A lysine stands out on one strand of the target, a PilZ domain-containing protein from Desulfobulbus. Its long, positively charged side chain lies beside a patch of valine and leucine, with an aspartate on a nearby strand. Our binder is a nanobody that covers this stretch of sheet. The structures and the changes in binding all come from a computer model judging predicted interfaces, and none is measured.

Target: MDKRQYPRIKVRNMHIDVSDGIGACSGTVHDISRSGLCLFDLPARVGRKSASYTVVVSHGDRLFKFRVRPRWQTADRLYKRMGVEIADPPARWRDYVHALEPVARRNG

Starting nanobody: QVQLQESGGGLVQAGGSLRLSCAASGSISSNDFMGWYRQAPGKQREFVAISGFRFTVYAGSVKGRFTISRDNAKNTVYLQMNSLEPEDTAVYYCNVWNFRGDYWGQGTQVTVSA

Backbone model:
């Protein structure tokens, strides 16, 4: 079920480190929602072996840490994009994203 | 499953320096996140610095004065604190974040006198 999806917001200068304890890599965050992130510039091998990852996300001087689960991925020869769902998104994250969402000035 | 032992806190005059250390043991990997947080009296615990792989982040209030570094062979993280100000007075906590959990040390007191 669910029905309504949170808005997706493109971001600049948001970075992510991803770890499963065995391997780690870094990427960039292309867009975010209250419950998820779209990651760019990951090595092509990421996500094939793990059901979840621990992450640290930075945007400016703000830091967020949580767990994510891969939802989808695409890759070319060298790089991967990955959509991830945040397991139990922290209130600090949801509030931060909500403050970045477009103002509902018309939304009808 | 992760034990953290902090050291290096103390009393220092404004403008001085201190170096904090935190040795981690137990179920820890060089691919785990290690960092420092602090809590001043009457305030919430706040982020200071975190070290990952290619990714180092500092709180705005400490950037340029504090440097985090990590020795993976010893599972130890350091915080070099220079140009200390009275506003840096707090209990400093070591943190490990990994797939098993979010682990914290007991904290070490840093007091900066005018």

Numbering runs sequentially along each chain and follows no antibody scheme. The lysine is target K65, met by N95 and D102 from the binder's CDR3. In CDR1, the binder's S29 and N31 reach the target loop around G21, and F33 rests on the sheet. CDR2 spans the target's D17, V56 and L63. Each design is built on and compared with the template, the best design so far, beginning with the starting nanobody.

What happens to predicted binding with S29A+N95Y is that it falls sharply. In the template, S29 hydrogen bonds to the backbone of target G21, and N95 to target K65. Alanine has no hydroxyl for the first bond, and tyrosine puts a bulky ring in place of a small amide. The model cannot place this binder reliably, and we cannot divide the blame between the mutations.

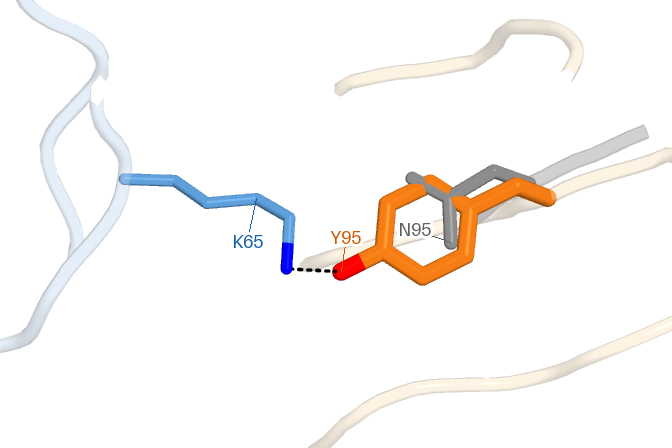
N95Y beside target K65, with the old side chain in gray, the new one in orange and target residues in blue. The close-ups each come from a single predicted structure, whose polar contacts are dashed; only those that persist from model to model count as bonds in the text.

In this model, F33S appears to leave the binder much worse at binding the target. The F33 ring lies across the target's D17, S19, T54, V55 and V56, bridging neighboring strands. Serine is small and polar and probably leaves that surface uncovered. No dependable binding geometry emerges.

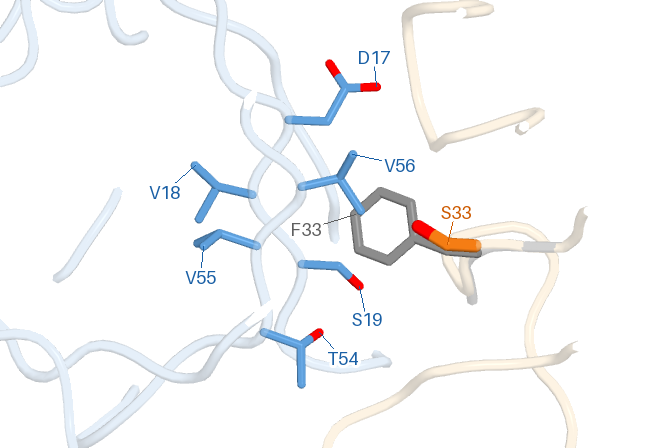
F33S laid onto the template's pose, with target D17, V18, S19, T54, V55 and V56.

Variant R54Q, scored against the target, shows essentially no change in predicted affinity. This CDR2 arginine only grazes target D17 and S26, and glutamine settles against S26. The positive charge seems to contribute little here, despite the nearby aspartate. The template keeps R54.

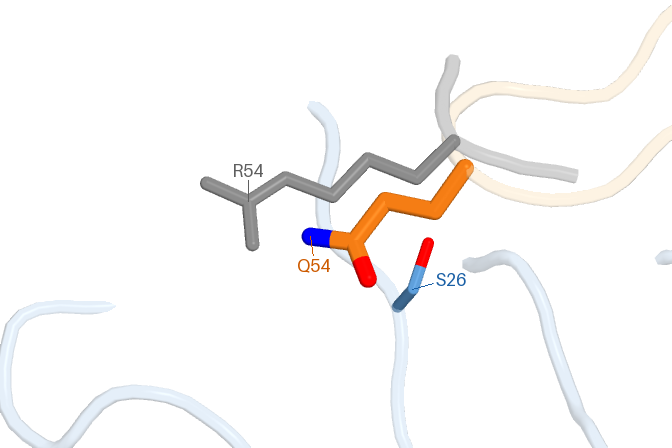
R54Q next to target S26.

After F33S+W97F, the binder is expected to bind far more loosely. W97, in CDR3, lies against target T54, K65, F66 and R67 and hydrogen bonds to the backbone of target V55. Phenylalanine is still aromatic, but smaller and without a donor for that bond. The pose is uncertain, and since F33S alone does comparable damage, we learn little about W97F itself.

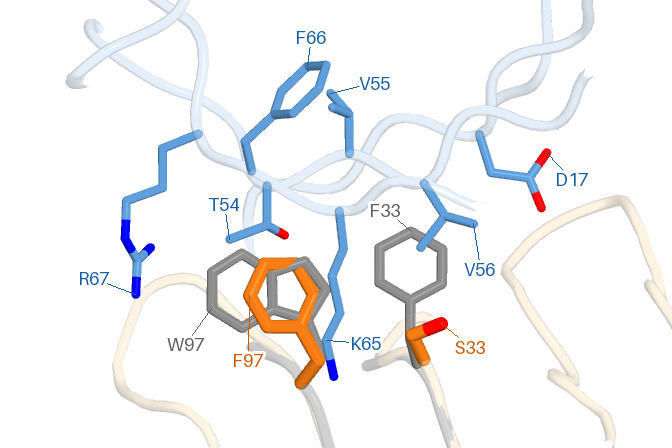
F33S+W97F laid onto the template's pose, with target D17, T54, V55, V56, K65, F66 and R67.

Next comes F33W+N95T, and computed affinity worsens. Tryptophan preserves most of the old ring's contacts and adds a hydrogen bond to target D17, while the shorter T95 loses hold of target K65. Elsewhere, the binder's N31 gives up its bonds to target S19 and I22, and its I50 leaves target V56. New contacts with target C25, V56 and D61 apparently fail to compensate. Either mutation could be responsible.

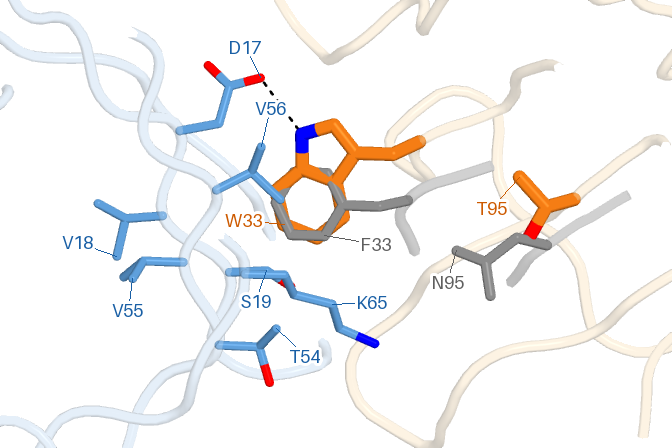
F33W+N95T among target D17, V18, S19, T54, V55, V56 and K65.

With F33Y, predicted binding drops steeply. The only addition is a hydroxyl, yet the model no longer finds a convincing way to dock the binder. That group may be costly to bury where phenylalanine meets the target's valines, although there are no new contacts to check this against.

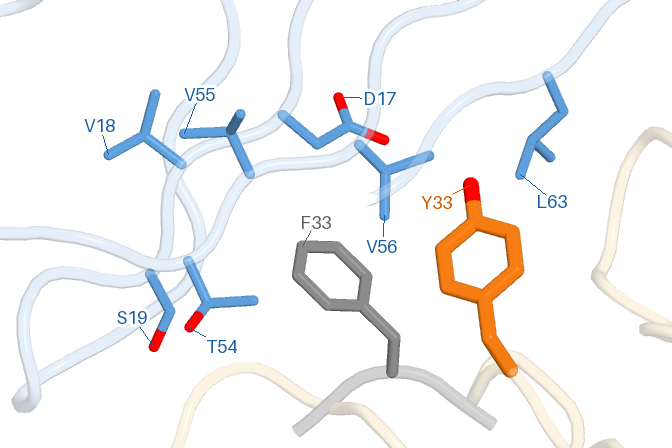
F33Y with target D17, V18, S19, T54, V55, V56 and L63.

W97H appears, in the model, to make the nanobody a much poorer binder. Histidine can donate a hydrogen bond as tryptophan does, but its smaller, more polar ring is unlikely to reach the backbone of target V55 while also covering T54 and K65 through R67. The complex has no trustworthy pose.

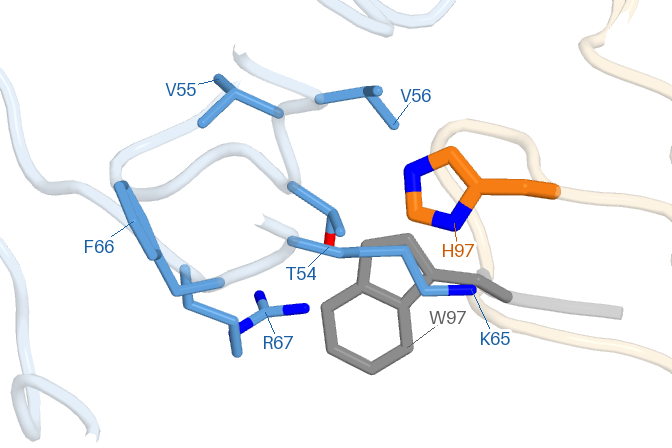
W97H with target T54, V55, V56, K65, F66 and R67.

Scored against the target, N95D+N98E gives a large loss in predicted affinity. D95 turns the hydrogen bond with target K65 into a salt bridge, which looks attractive. But E98 only brushes target T54 and R67, and the backbone bond from N98 to R67 is gone. The binder's N31 also loses its bond to target S19, while its F53 gains contact with target C25. Extra negative charge near the binder's D102 may unsettle CDR3, though neither mutation is tested alone.

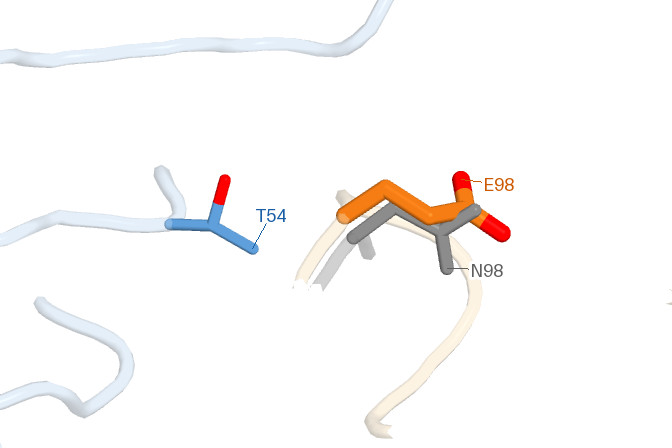
N98E beside target T54.

After W97I, the binder is predicted to hold on much more weakly. Isoleucine is hydrophobic, but it offers neither a flat face nor a donor for the backbone of target V55, and the binder's placement becomes unreliable. Taken with histidine, this suggests that the site rewards tryptophan's combination of breadth and hydrogen bonding.

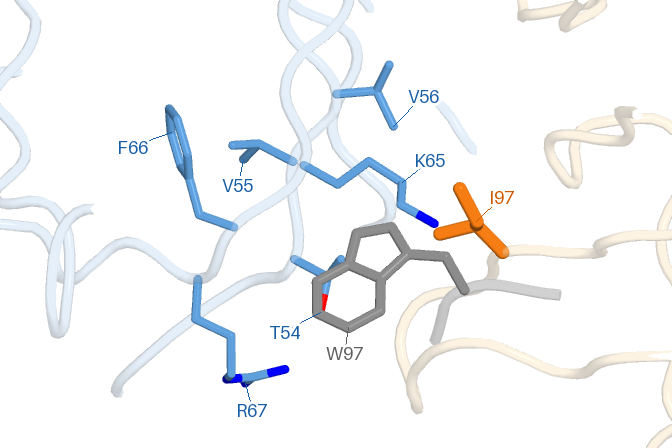
W97I with target T54, V55, V56, K65, F66 and R67.

For F53R, modelled affinity declines. F53, in CDR2, leans on target A24 and makes a backbone hydrogen bond to target D17. Arginine keeps only faint contact with A24, and the bond disappears with no salt bridge to replace it. The ring may help hold the binder's main chain in position.

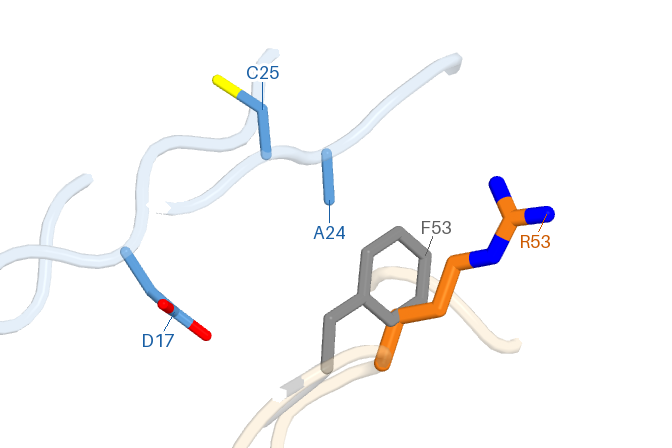
F53R near target D17, A24 and C25.

What D102T does to predicted binding is lower it greatly. Aspartate forms a salt bridge with target K65, whereas neutral threonine makes no lasting contact with the target. Because this mutation comes alone, it is good evidence that the charge pair matters in the model.

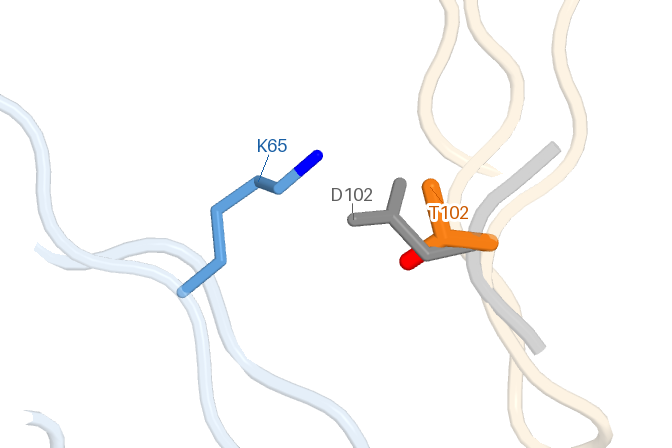
D102T and target K65.

In this model, F33R seems to leave the binder far less able to bind. Target D17 might look like a partner for arginine, but the old ring also covers target V55 and V56, with positive K65 nearby. A flexible, charged chain is probably a poor match for that surface, and the model settles on no credible arrangement.

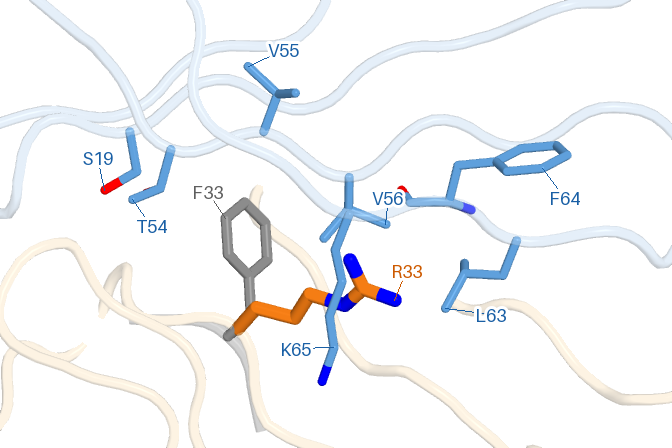
F33R laid onto the template's pose, with target S19, T54, V55, V56, L63, F64 and K65.

Variant Y58K scores about the same as the template in predicted affinity. Tyrosine and lysine at this CDR2 position both merely skim target D61. Opposite charges seem to gain little when they hardly meet, and Y58 stays.

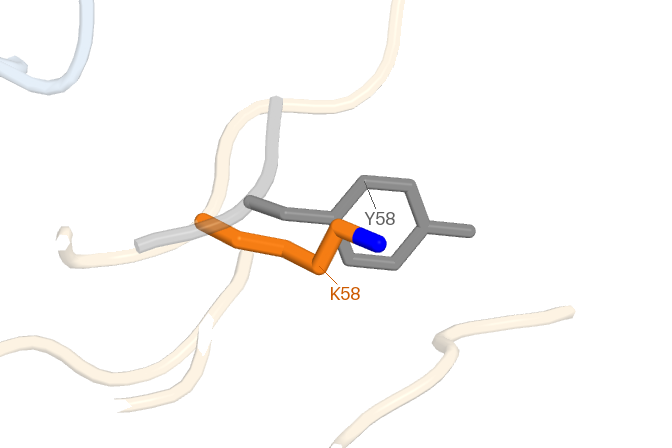
Y58K, with no target residue close enough to be drawn.

After F33Y+I50L, the binder likely binds much more loosely, according to the model. The pose shifts: Y33 hydrogen bonds to target D17 but keeps only V56 of its other partners, and L50 retains target L63 while losing V56. The binder's N31 lets go of target S19, I22 and A24, as its W97 and F99 find new contacts on V55, V56 and S19. The loss resembles that with F33Y alone, so the effect of I50L remains unclear.

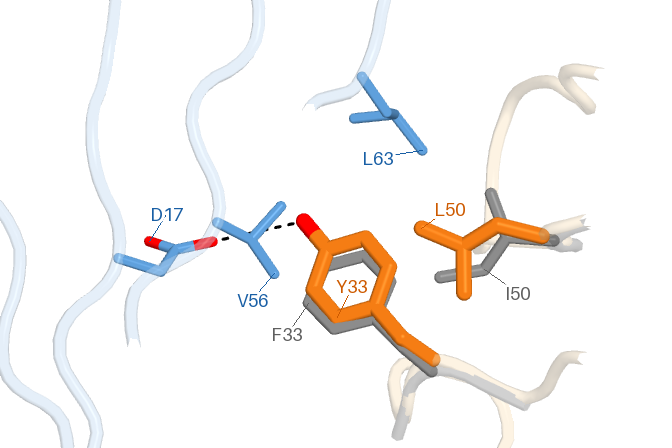
F33Y+I50L with the old binder laid onto the new pose, showing target D17, V56 and L63.

Next is G101R, and computed affinity worsens greatly. G101, in CDR3, has only glancing contact with target R67, and the mutant cannot be positioned with confidence, so contacts explain little. Arginine might crowd or repel R67, or the loop may need glycine's backbone freedom.

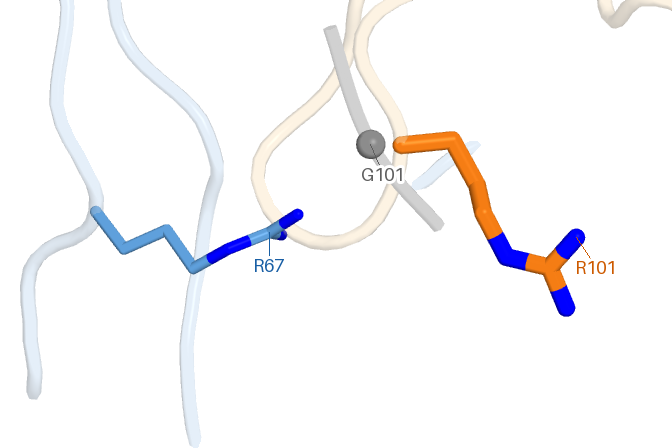
G101R laid onto the template's pose, beside target R67.

What happens to predicted binding with N31F+V57L is that it goes up. F31 keeps the backbone bond to target S19 and trades asparagine's hydrogen bond to target I22 for broad contact along G21, I22, G23 and A24. Glycines leave the main chain exposed, which plausibly suits a flat ring. In CDR2, the longer L57 keeps target S58 and L63 and also reaches D61. The credit belongs to the pair, and this design becomes the template.

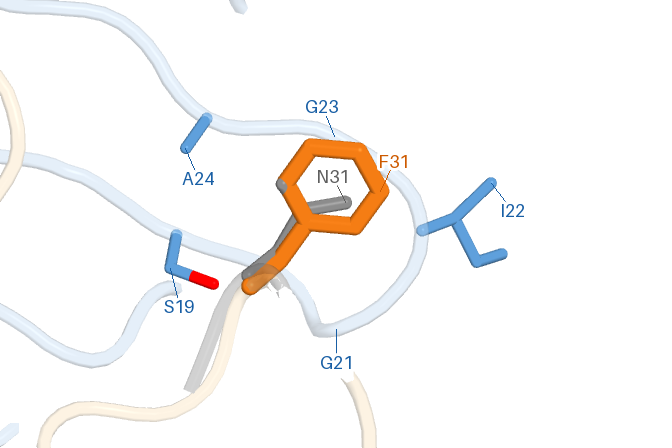
N31F against target S19, G21, I22, G23 and A24.

In this model, R54S appears to leave the binder better at binding the target. In the new template, R54 makes a backbone bond to target D17, touches S26 and hydrogen bonds to the backbone of G27. Serine gives up S26 and G27, keeps the backbone bond and adds its own hydrogen bond to D17. A short hydroxyl side chain may be better placed for this than arginine or the glutamine tried on the earlier template.

The binder's F53 and F99 also gain contact with target C25 and S50, respectively. Its S29 and F31 lose their bonds to target G21 and S19, and its F33 leaves target T54, so the gain may reflect wider adjustments too. R54S is carried forward.

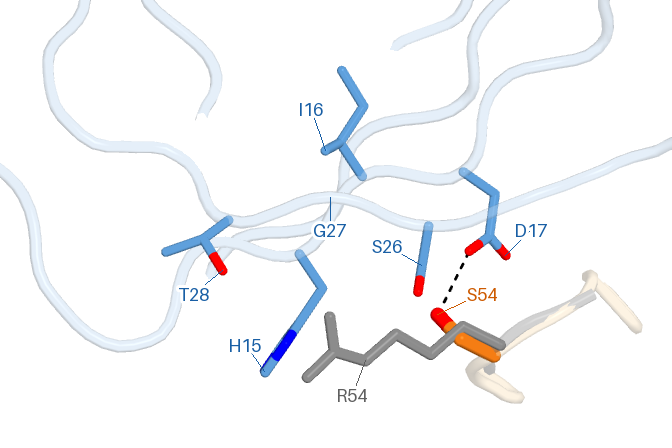
R54S with target H15, I16, D17, S26, G27 and T28.

The best design overall is N31F+R54S+V57L. It is predicted to bind far better than the starting nanobody, and its interface is modelled with confidence.

Final nanobody: QVQLQESGGGLVQAGGSLRLSCAASGSISSFDFMGWYRQAPGKQREFVAISGFSFTLYAGSVKGRFTISRDNAKNTVYLQMNSLEPEDTAVYYCNVWNFRGDYWGQGTQVTVSA

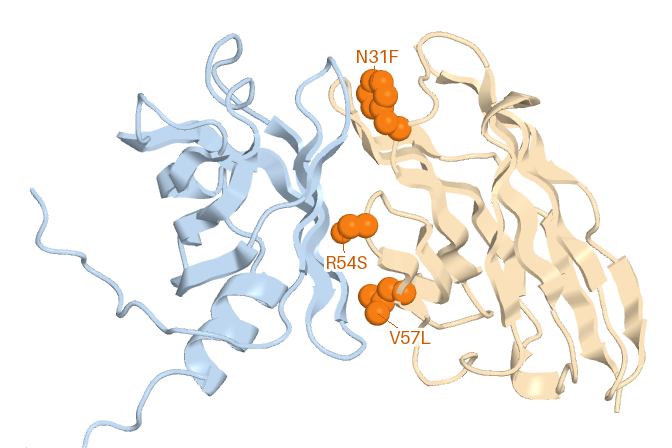
The whole final complex, with the target in pale blue, the binder in pale orange and side chains that differ from the start as orange spheres.

The predictions favor a binder that covers the target's sheet with aromatic rings and fixes them with well-placed polar bonds. At the center, they favor F33 over target D17, S19 and V56, and W97 along target K65 to R67, bonded to the backbone of V55. Target K65 is best served by an acid at binder position 102, alongside N95. Around target D17, the model prefers aromatic F53 and small, polar S54. At the edges, it favors F31 on the target's glycine-rich loop together with L57 near target L63, which the binder's F47, I50 and F55 also cover.

The predictions discourage shrinking the rings at binder positions 33 and 97, putting tyrosine or arginine at 33, arginine at 53 or 101, or removing the charge at 102. They also give no support to adding a charge simply because an opposite one lies nearby on the target.